# Engineering an antibody Fv against CowN

The target is the N₂-fixation sustaining protein CowN from Dechloromonas aromatica.

Target sequence: MPQDCACRKTDRYVSFQDIDCTGNARRLMEHLDRQLSIPGRSTAFWEYFAKKRAGSAAAKPDDLFLIHSNINQFREFFEQWNDSDALSLLLQIEEECC

Starting heavy chain (HC) and light chain (LC), each numbered sequentially: VH: QVQLQESGPGLVKPSETLSLTCTVSGFTSSNYSWHWVRQAPGKGLEWLGVILKKGRIFYNTPFTSRLTISVDTSKNQFSLKLSSVTAADTAVYYCARGKNLALEHWGQGTLVTVSS VL: EIVLTQSPDFQSVTPKEKVTITCRASQSVFKLLHWYQQKPDQSPKLLIKHASTLVSGIPSRFSGSGSGTDFTLTINSLEAEDAATYYCQQTYQRLRTFGQGTKLEIK

Modelled complex:
Amino acid sequence: MPQDCACRKTDRYVSFQDIDCTGNARRLMEHLDRQLSIPGRSTAFWEYFAKKRAGSAAAKPDDLFLIHSNINQFREFFEQWNDSDALSLLLQIEEECC
Amino acid sequence: QVQLQESGPGLVKPSETLSLTCTVSGFTSSNYSWHWVRQAPGKGLEWLGVILKKGRIFYNTPFTSRLTISVDTSKNQFSLKLSSVTAADTAVYYCARGKNLALEHWGQGTLVTVSS
Amino acid sequence: EIVLTQSPDFQSVTPKEKVTITCRASQSVFKLLHWYQQKPDQSPKLLIKHASTLVSGIPSRFSGSGSGTDFTLTINSLEAEDAATYYCQQTYQRLRTFGQGTKLEIK
């Protein structure tokens, strides 16, 4: 089994904590989707990522797992397009939620 | 409301180990980052290192051979040990809590003097 | 290592004056730059995070701007209690660094 991210334990208590790891992961994915909606910004990797995110009938990976597993791809993408808000959120997730 | 308080000896002899503890009140989550920062008299702030969740620890490069940071979650404490100190290690030492990558809460600081 | 260079090192100012402090990074830190205030004999206090987000409880006369390598802290209509040393900090790298500080004194 892949090692569980510390984010999963934190997510169980999100309603009582200052740091909302599940919500931050959702917001990062919203940033990604907005960027990918701009013509010319999607790549073959991001098309395959969308398939991984949809998952299979048996298993759908959570957003924190997908972000942590692809941290360098996210970083390179947000840096390429100068999305400082998304990059800040990515680094917060990396430090506080994984 | 979170509060951080540094404690430890204010005077340390050269070549010995400086040892400090930060006690955290109001600590409610492992999601924060916990930092040590120091300030030599009349000088600027110097970041020393951080403890993240799951005991991940990172040190400022010049301190990697002398600095040890540790955590005791049962006591809501994290600690700093700096070995082989010299007069250059005389400083006010601060502990701080990180949230959203910034240092949102700081202890009051404690002066440590390295002198014979 | 990312070096942050602040300007000026020192400024003597009168109350009600507008004050501008700059911080220049040796490479892009995007918006991952924060500002702290340290009054004499006190701990630093977070003023602004992520270049421009004012921290709750900080007076609205403080503002921050910039992205990439060039950042500005502005104090609009300085108050006597703003006499302090101001530091920028970057968190783009895990290895955090601070600027050397800008000391403001009141005439």
């Amino acid at each position: 089994m892949p090692q569980d991210c510390a984010c999963r334990k934190t997510d169980r208590y999100v309603s009582f904590q200052d740091i909302d790891c599940t919500g931050n992961a959702r917001r990062l994915m919203e940033h990604l989707d907005r960027q990918l909606s701009i013509p010319g910004r999607s790549t073959a990797f991001w098309e395959y990522f969308a398939k991984k995110r949809a998952g299979s009938a048996a298993a759908k990976p959570d957003d924190l797992f997908l972000i942590h597993s692809n941290i360098n791809q996210f970083r390179e993408f947000f840096e390429q397009w100068n999305d400082s808000d998304a990059l800040s959120l990515l680094l917060q997730i990396e430090e506080e939620c994984c | 409301q979170v509060q951080l308080q540094e404690s430890g000896p204010g005077l340390v002899k050269p070549s010995e180990t400086l040892s400090l503890t930060c006690t955290v009140s109001g600590f409610t989550s492992s999601n924060y980052s916990w930092h040590w920062v120091r300030q030599a008299p009349g000088k600027g702030l110097e970041w020393l290192g951080v403890i993240l969740k799951k005991g991940r620890i990172f040190y400022n490069t010049p301190f990697t051979s002398r600095l040890t940071i540790s955590v005791d979650t049962s006591k809501n404490q994290f600690s700093l040990k700096l070995s082989s100190v010299t007069a250059a290690d005389t400083a006010v030492y601060y502990c701080a809590r990180g949230k959203n990558l910034a240092l949102e809460h700081w202890g009051q600081g404690t002066l440590v003097t390295v002198s014979s | 290592e990312i070096v942050l260079t602040q300007s000026p090192d020192f400024q003597s100012v009168t109350p009600k004056e507008k004050v501008t402090i700059t911080c220049r990074a040796s490479q892009s830190v995007f918006k991952l730059l924060h500002w702290y205030q340290q009054k004499p004999d006190q701990s630093p206090k977070l003023l602004i995070k992520h270049a421009s987000t004012l921290v709750s409880g900080i007076p609205s006369r403080f503002s921050g701007s910039g992205s990439g390598t060039d950042f500005t802290l502005t104090i609009n209509s300085l108050e006597a209690e703003d006499a302090a040393t101001y530091y920028c900090q970057q968190t783009y790298q895990r290895l955090r660094t601070f600027g050397q500080g800008t000391k403001l004194e009141i005439k």

All structures and binding effects here are inferred by computation, not observed in experiments.

## Variant 1

The first swap modeled is HC leucine 52 to lysine, and it appears to enhance binding. In CDR-H2, HC Leu52 rests against target Glu95 but offers nothing to its charge. Lysine keeps that packing and adds a salt bridge, which probably outweighs the loss of links to target Glu94 and Glu96 elsewhere. This variant becomes the parent, the design on which further swaps are made.

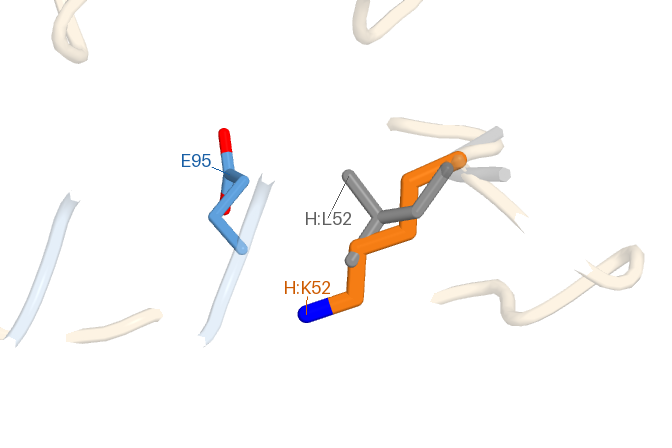
HC leucine 52 to lysine beside target Glu95, with the old side chain gray, the new one orange and the target blue. The close-ups each come from a single predicted structure, whose polar contacts are dashed; the description keeps to bonds found in a majority of the models.

## Variant 2

Relative to the parent, swapping HC arginine 56 to tyrosine, HC asparagine 100 to tyrosine and LC phenylalanine 30 to tryptophan makes the predicted interaction much weaker. The original residues meet target Cys98, Gln92, Glu96, Glu79 and Leu87. With three bulky replacements, the binder cannot be placed reliably, so no single swap can be blamed. The parent stays.

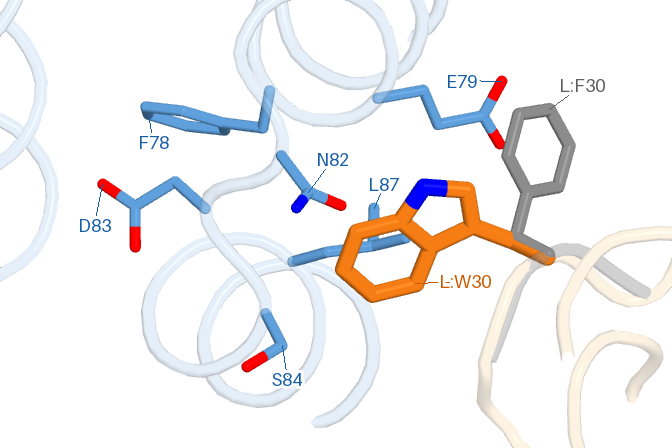
LC phenylalanine 30 to tryptophan near target Glu79, Asn82 and Leu87, with the parent overlaid on the new pose.

## Variant 3

Swapping HC leucine 101 to tyrosine, LC threonine 91 to methionine and LC arginine 96 to asparagine yields a binder predicted to grip far less firmly than the parent. HC Leu101 normally lies against target Leu91, Gln92 and Glu95, while LC Arg96 pairs with that glutamate. Crowding and lost charge are plausible causes, but there is no dependable structure to check. The swaps are dropped.

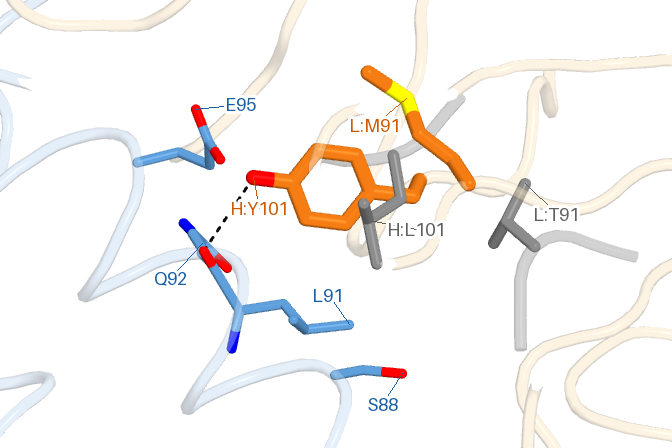
HC leucine 101 to tyrosine and LC threonine 91 to methionine, with target Ser88, Leu91, Gln92 and Glu95.

## Variant 4

What HC asparagine 31 to tyrosine, HC arginine 56 to serine and HC asparagine 100 to arginine together produce is weaker predicted binding. HC Tyr31 and HC Arg100 preserve their predecessors' contacts, but HC Ser56 touches target Gln3 instead of hydrogen-bonding to the Cys98 backbone. The binder shifts, and HC Tyr32 leaves target Asp18 and Ile19, which may explain the decline. The parent is retained.

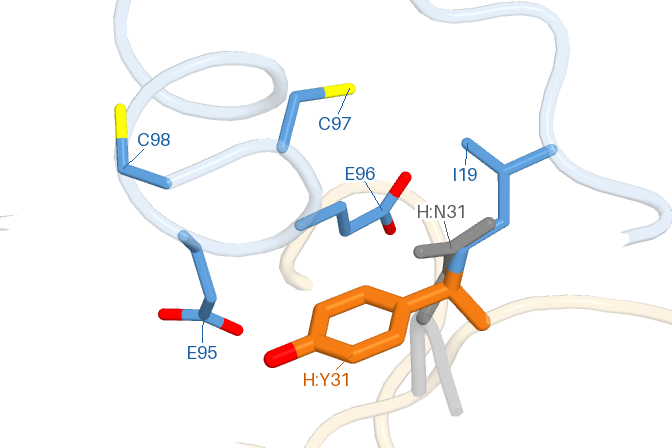
HC asparagine 31 to tyrosine near target Ile19 and Glu96, with the parent overlaid on the new pose.

## Variant 5

Modeled in this case is LC leucine 32 to valine, and it appears to strengthen binding. The shorter CDR-L1 side chain gives up target Leu87 while keeping Ser88 and Leu91. Meanwhile LC Phe30 reaches target Asn82, LC Tyr92 reaches target Leu91, and HC Asn31 hydrogen-bonds to the target Glu96 backbone. Trimming one residue may let others settle closer. This variant is the new parent.

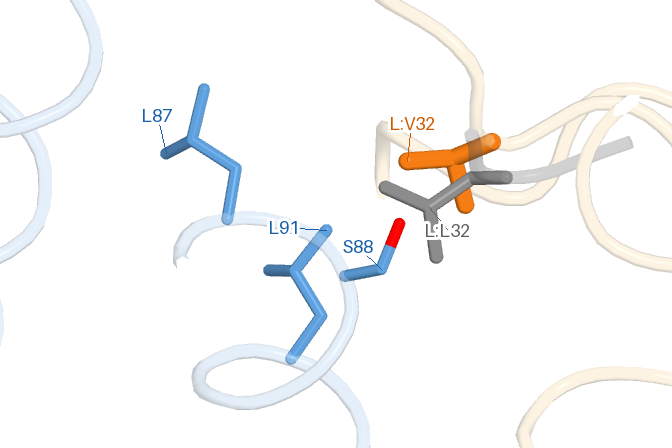
LC leucine 32 to valine, with target Leu87, Ser88 and Leu91.

## Variant 6

Compared with the parent, swapping HC threonine 28 to proline, HC asparagine 31 to serine and HC lysine 53 to phenylalanine weakens the computed interaction. HC position 28 has no lasting contact either way, and HC Ser31 keeps the asparagine's partners. HC Phe53 spreads from target Cys97 onto its neighbors, but the HC Lys52 salt bridge and HC Arg56 hydrogen bond disappear. The extra packing seemingly fails to compensate, and the parent stands.

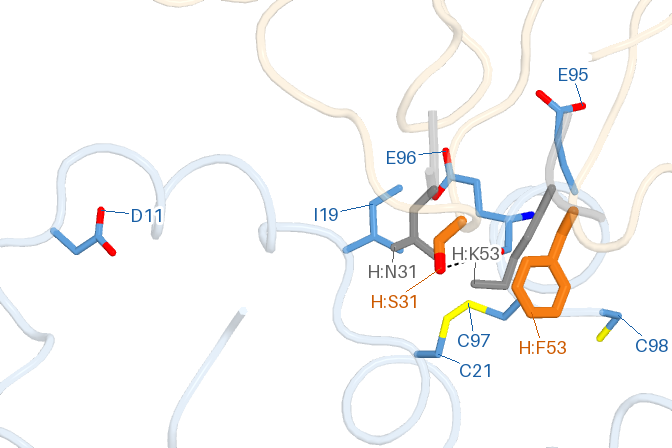
HC lysine 53 to phenylalanine and HC asparagine 31 to serine, with target Ile19 and Glu95 through Cys98.

## Variant 7

Changing HC lysine 52 to tyrosine, HC lysine 99 to phenylalanine and LC histidine 50 to asparagine yields a binder expected to hold the target much less firmly. The lysines' salt bridges to target Glu95 and Asp18 vanish, and the binder docks differently, with HC Phe99 against target Arg27. New hydrogen bonds from HC Tyr52 and LC Asn50 apparently cannot replace the charge pairing. None of the swaps is kept.

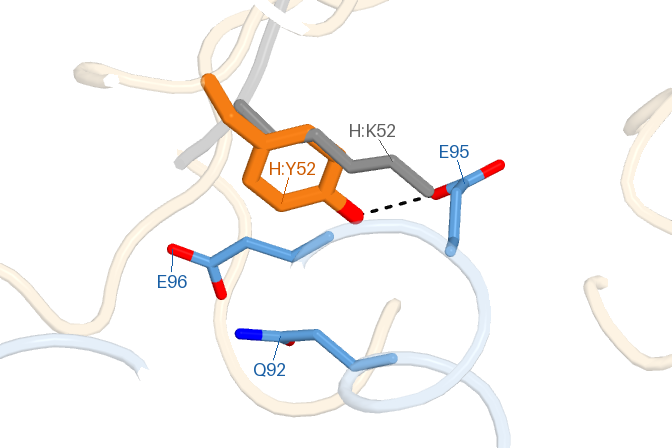
HC lysine 52 to tyrosine near target Gln92, Glu95 and Glu96, with the parent overlaid on the new pose.

## Variant 8

What HC lysine 52 to tyrosine produces alone is weaker modeled binding. Tyrosine still lies against target Glu95, but a neutral hydrogen bond replaces the salt bridge. The binder also moves, and HC Ser33 loses its own bond to that glutamate. Lysine now outperforms both leucine and tyrosine, suggesting that positive charge suits this site, and it remains.

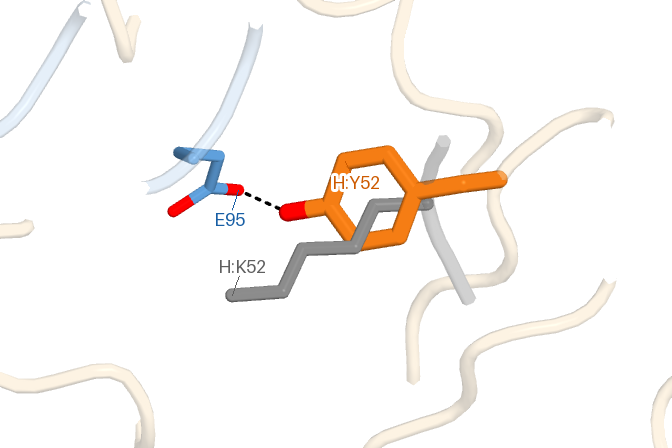
HC lysine 52 to tyrosine beside target Glu95.

## Variant 9

Here the modeled swap is LC phenylalanine 30 to tyrosine, and it appears to leave binding about the same. Either ring covers target Glu79, Ser84 and Leu87. Contact with target Asn82 lapses, while HC Lys54 gains a hydrogen bond to the target Cys98 backbone. The added hydroxyl seems merely tolerated, and the parent is unchanged.

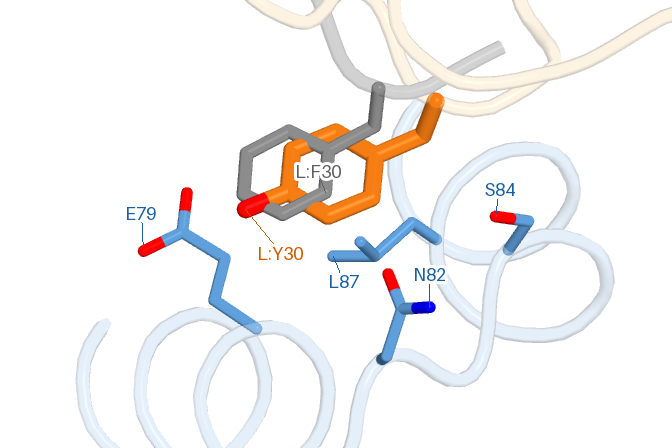
LC phenylalanine 30 to tyrosine, with target Glu79, Asn82, Ser84 and Leu87.

## Variant 10

Relative to the parent, swapping HC phenylalanine 27 to aspartate, HC serine 30 to asparagine and HC asparagine 100 to aspartate makes the predicted interaction weaker. HC Asp27 replaces a ring that hardly meets the target and puts negative charge near target Asp18. HC Asp100 keeps the old contacts but does likewise near target Glu96, and HC Asn30 finds no stable partner. Repulsion is a likely reason for the shifted pose and the decline. The swaps are discarded.

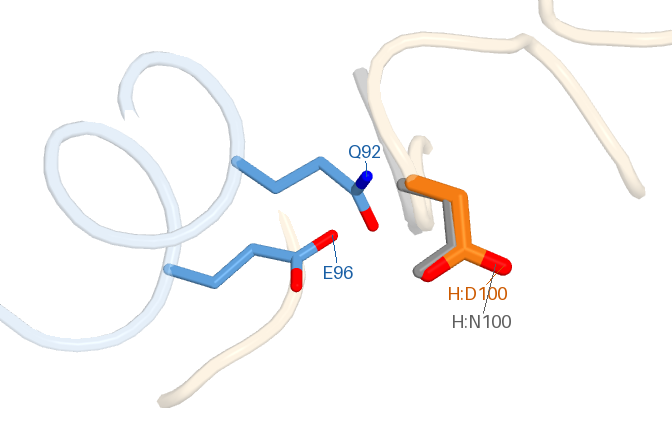
HC asparagine 100 to aspartate, with target Gln92 and Glu96.

## Variant 11

HC arginine 56 to isoleucine yields a binder predicted to grip about as firmly as the parent. Isoleucine only grazes target Cys98, whose backbone arginine hydrogen-bonds, and the HC Lys52 salt bridge also goes. New CDR-H1 hydrogen bonds to target Lys9 and Asp11 may balance these losses. The parent keeps arginine.

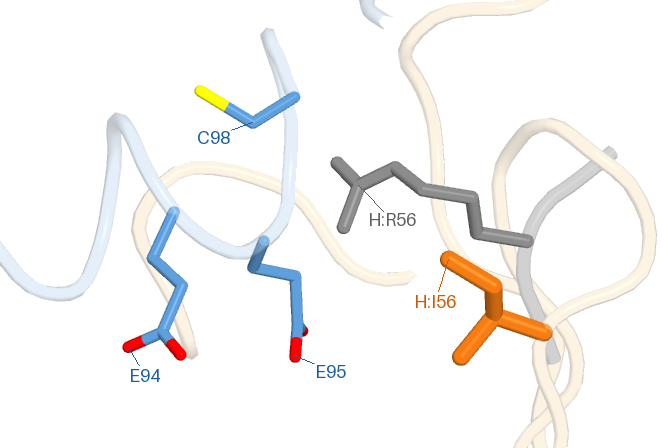
HC arginine 56 to isoleucine, with target Glu94, Glu95 and Cys98.

## Variant 12

What HC lysine 99 to arginine produces is weaker computed binding. This CDR-H3 lysine forms a salt bridge with target Asp18. Arginine instead hydrogen-bonds to the backbone of target Gln17 and Asp18 and leans on Gln17 and Ile19. Conserving charge is apparently not enough when the new shape presents it differently. Lysine stays.

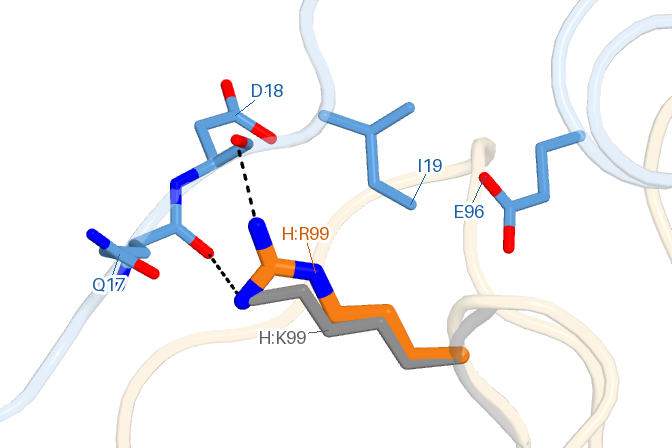
HC lysine 99 to arginine near target Gln17, Asp18 and Ile19, with the parent overlaid on the new pose.

## Variant 13

The swap modeled next is HC lysine 99 to leucine, and it appears to impair binding. Leucine makes a hydrophobic contact with target Ile19 but cannot pair with Asp18. As with arginine, HC Asn31 also loses its bond to target Glu96. Both results suggest that the lysine's salt bridge helps seat the heavy chain, and the parent is retained.

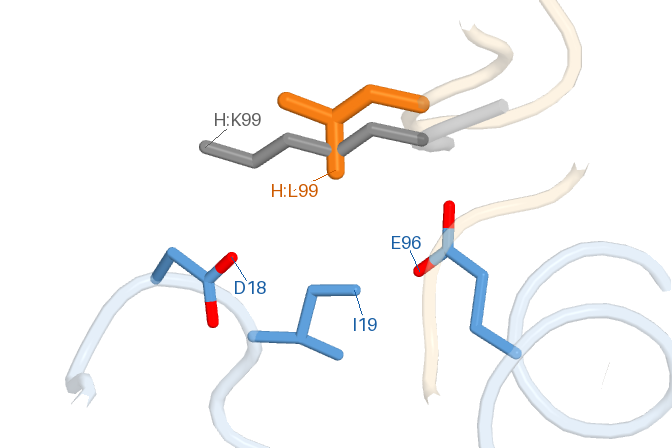
HC lysine 99 to leucine, with target Asp18, Ile19 and Glu96.

## Variant 14

Relative to the parent, swapping HC asparagine 100 to glutamine, LC phenylalanine 30 to tyrosine and LC threonine 91 to alanine makes the predicted interaction stronger. HC Gln100 still meets target Gln92 and bonds through its backbone to target Glu96. LC Tyr30 covers the old patch except target Asn82, and LC Ala91, like threonine, only brushes target Leu91, which LC Val32 now releases.

These contacts do not explain the gain. The tyrosine alone is neutral in variant 9, pointing to the other swaps or the combination. All three enter the new parent.

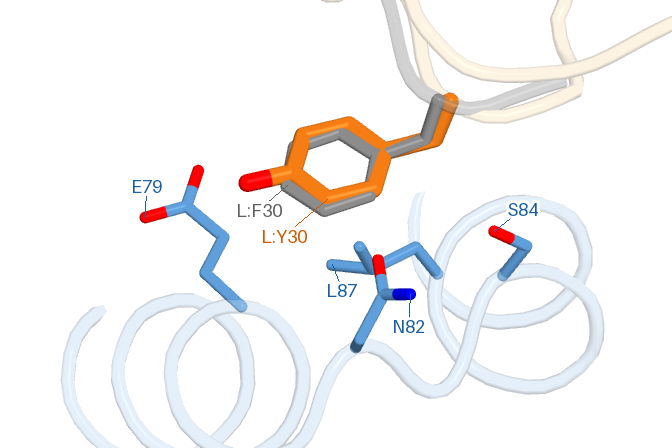
LC phenylalanine 30 to tyrosine among target Glu79, Asn82, Ser84 and Leu87.

## Variant 15

HC arginine 56 to phenylalanine yields a binder expected to grip far less firmly. In this parent, arginine hydrogen-bonds to the target Glu94 backbone. Phenylalanine finds no lasting contact, and the HC Lys52 salt bridge breaks. Isoleucine suffers similar losses harmlessly in an earlier parent, so they do not fully explain the large drop, and a rigid ring may be harder to accommodate. Arginine remains.

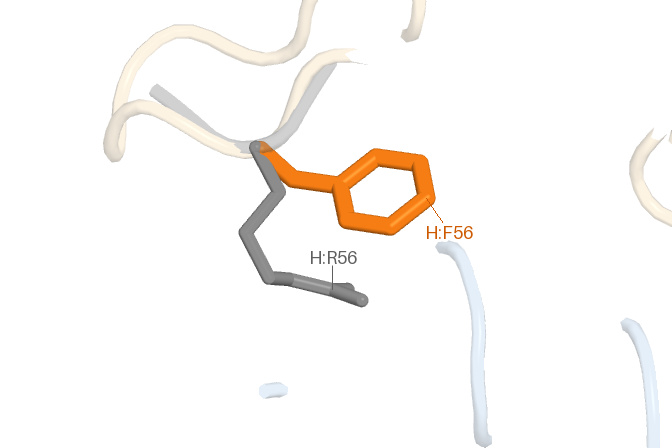
HC arginine 56 to phenylalanine, with the parent overlaid on the new pose and no target residue near enough to draw.

## Variant 16

What HC lysine 53 to valine produces is looser predicted binding. Lysine lies against target Cys97, which the short, branched valine seems unable to reach. The salt bridges of HC Lys52 and HC Lys99 disappear too, suggesting that this position helps align other contacts. The parent stands.

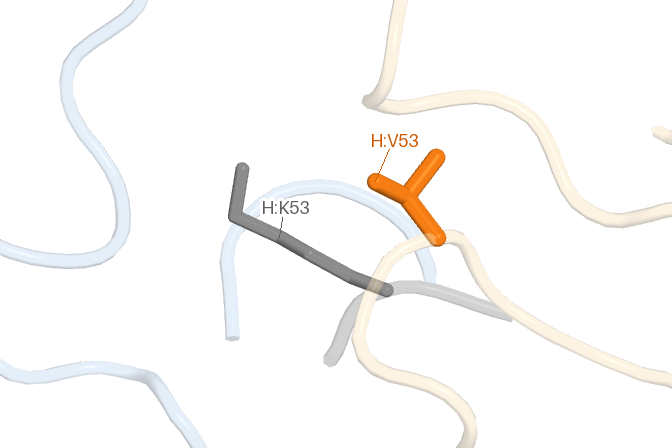
HC lysine 53 to valine, with the parent overlaid on the new pose and no target residue within drawing range.

## Variant 17

Modeled here is HC lysine 54 to serine, and it appears to weaken binding. Serine actually sits more snugly against target Cys98 than lysine does. However, CDR-H1 picks up target Val14 and Ser15 while HC Lys52 and HC Lys99 lose their salt bridges, so the cost is probably indirect. The swap is dropped.

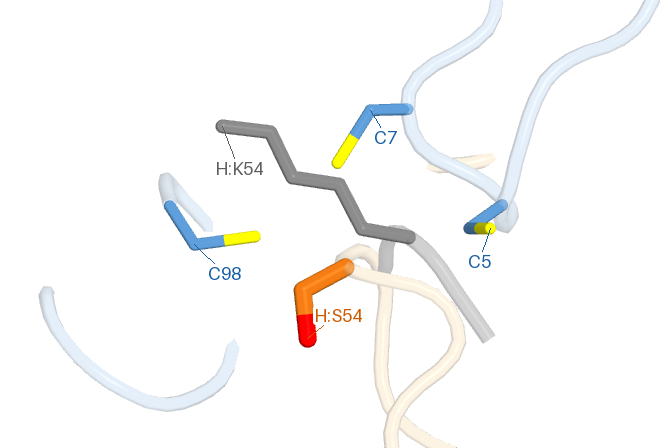
HC lysine 54 to serine near target Cys5, Cys7 and Cys98, with the parent overlaid on the new pose.

## Variant 18

Compared with the parent, LC tyrosine 92 to arginine makes the modeled interaction much weaker. This CDR-L3 tyrosine hydrogen-bonds to target Glu79 and covers Leu87 and Leu91. Arginine could in principle pair with the glutamate, but it only skims target Glu79 and Leu91, and the binder shifts. This partly hydrophobic patch seems to prefer a ring with a polar tip. Tyrosine is kept.

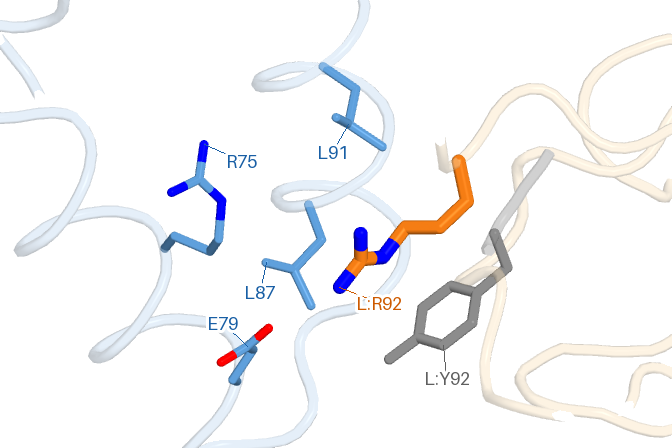
LC tyrosine 92 to arginine, with target Arg75, Glu79, Leu87 and Leu91.

## Variant 19

HC asparagine 31 to serine yields a binder predicted to hold less firmly than the parent. Serine preserves both the contact with target Ile19 and the hydrogen bond to the Glu96 backbone. Yet HC Tyr32 and HC Lys99 both let go of target Asp18, which probably accounts for the decline. The parent is unchanged.

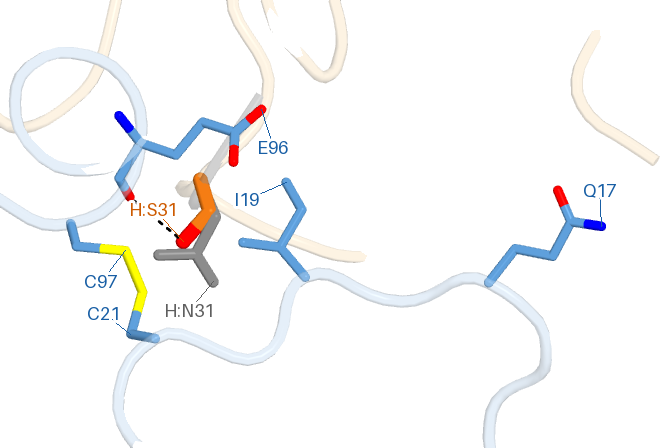
HC asparagine 31 to serine, with target Gln17, Ile19 and Glu96.

## The resulting design

Variant 14 is the best overall and is predicted to bind far better than the starting design. It carries HC leucine 52 to lysine, HC asparagine 100 to glutamine, LC phenylalanine 30 to tyrosine, LC leucine 32 to valine and LC threonine 91 to alanine.

Final sequence: VH: QVQLQESGPGLVKPSETLSLTCTVSGFTSSNYSWHWVRQAPGKGLEWLGVIKKKGRIFYNTPFTSRLTISVDTSKNQFSLKLSSVTAADTAVYYCARGKQLALEHWGQGTLVTVSS VL: EIVLTQSPDFQSVTPKEKVTITCRASQSVYKVLHWYQQKPDQSPKLLIKHASTLVSGIPSRFSGSGSGTDFTLTINSLEAEDAATYYCQQAYQRLRTFGQGTKLEIK

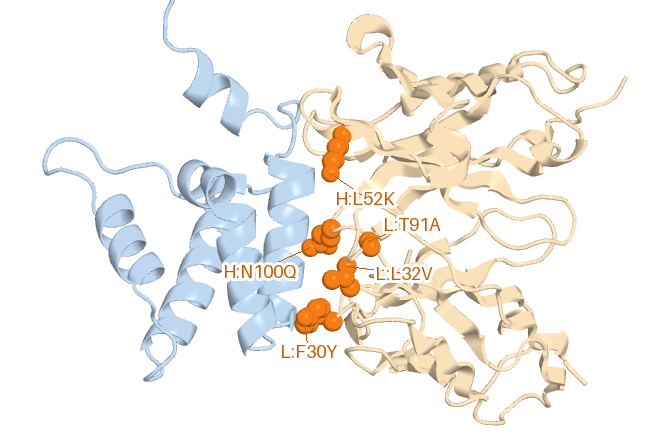
The whole final complex, with the target pale blue, the binder pale orange and side chains that differ from the start as orange spheres.

## What CowN wants from a binder

The predictions favor well-placed positive charge against the target's acidic residues. HC Lys52 and LC Arg96 pair with target Glu95, supported by HC Ser33, while HC Lys99 and HC Tyr32 hold target Asp18. Lysine outperforms every alternative tried at HC 52 and HC 99. Around these anchors, the models prefer asparagine at HC 31 and lysines at HC 53 and HC 54, apparently because they preserve neighboring contacts.

On the helical surface around target Leu87 and Leu91, the predictions favor packing by side chains of suitable size: tyrosine at LC 92, phenylalanine or tyrosine at LC 30, and the compact valine at LC 32. HC Gln100 and HC Leu101 continue this surface over target Gln92, although neither position is tested alone.

The models disfavor arginine at LC 92, an aromatic ring at HC 56 and replacement of the anchoring lysines. With less certainty, because the swaps come in groups, they also argue against acidic residues near target Asp18 or Glu96 and against adding several bulky side chains at once.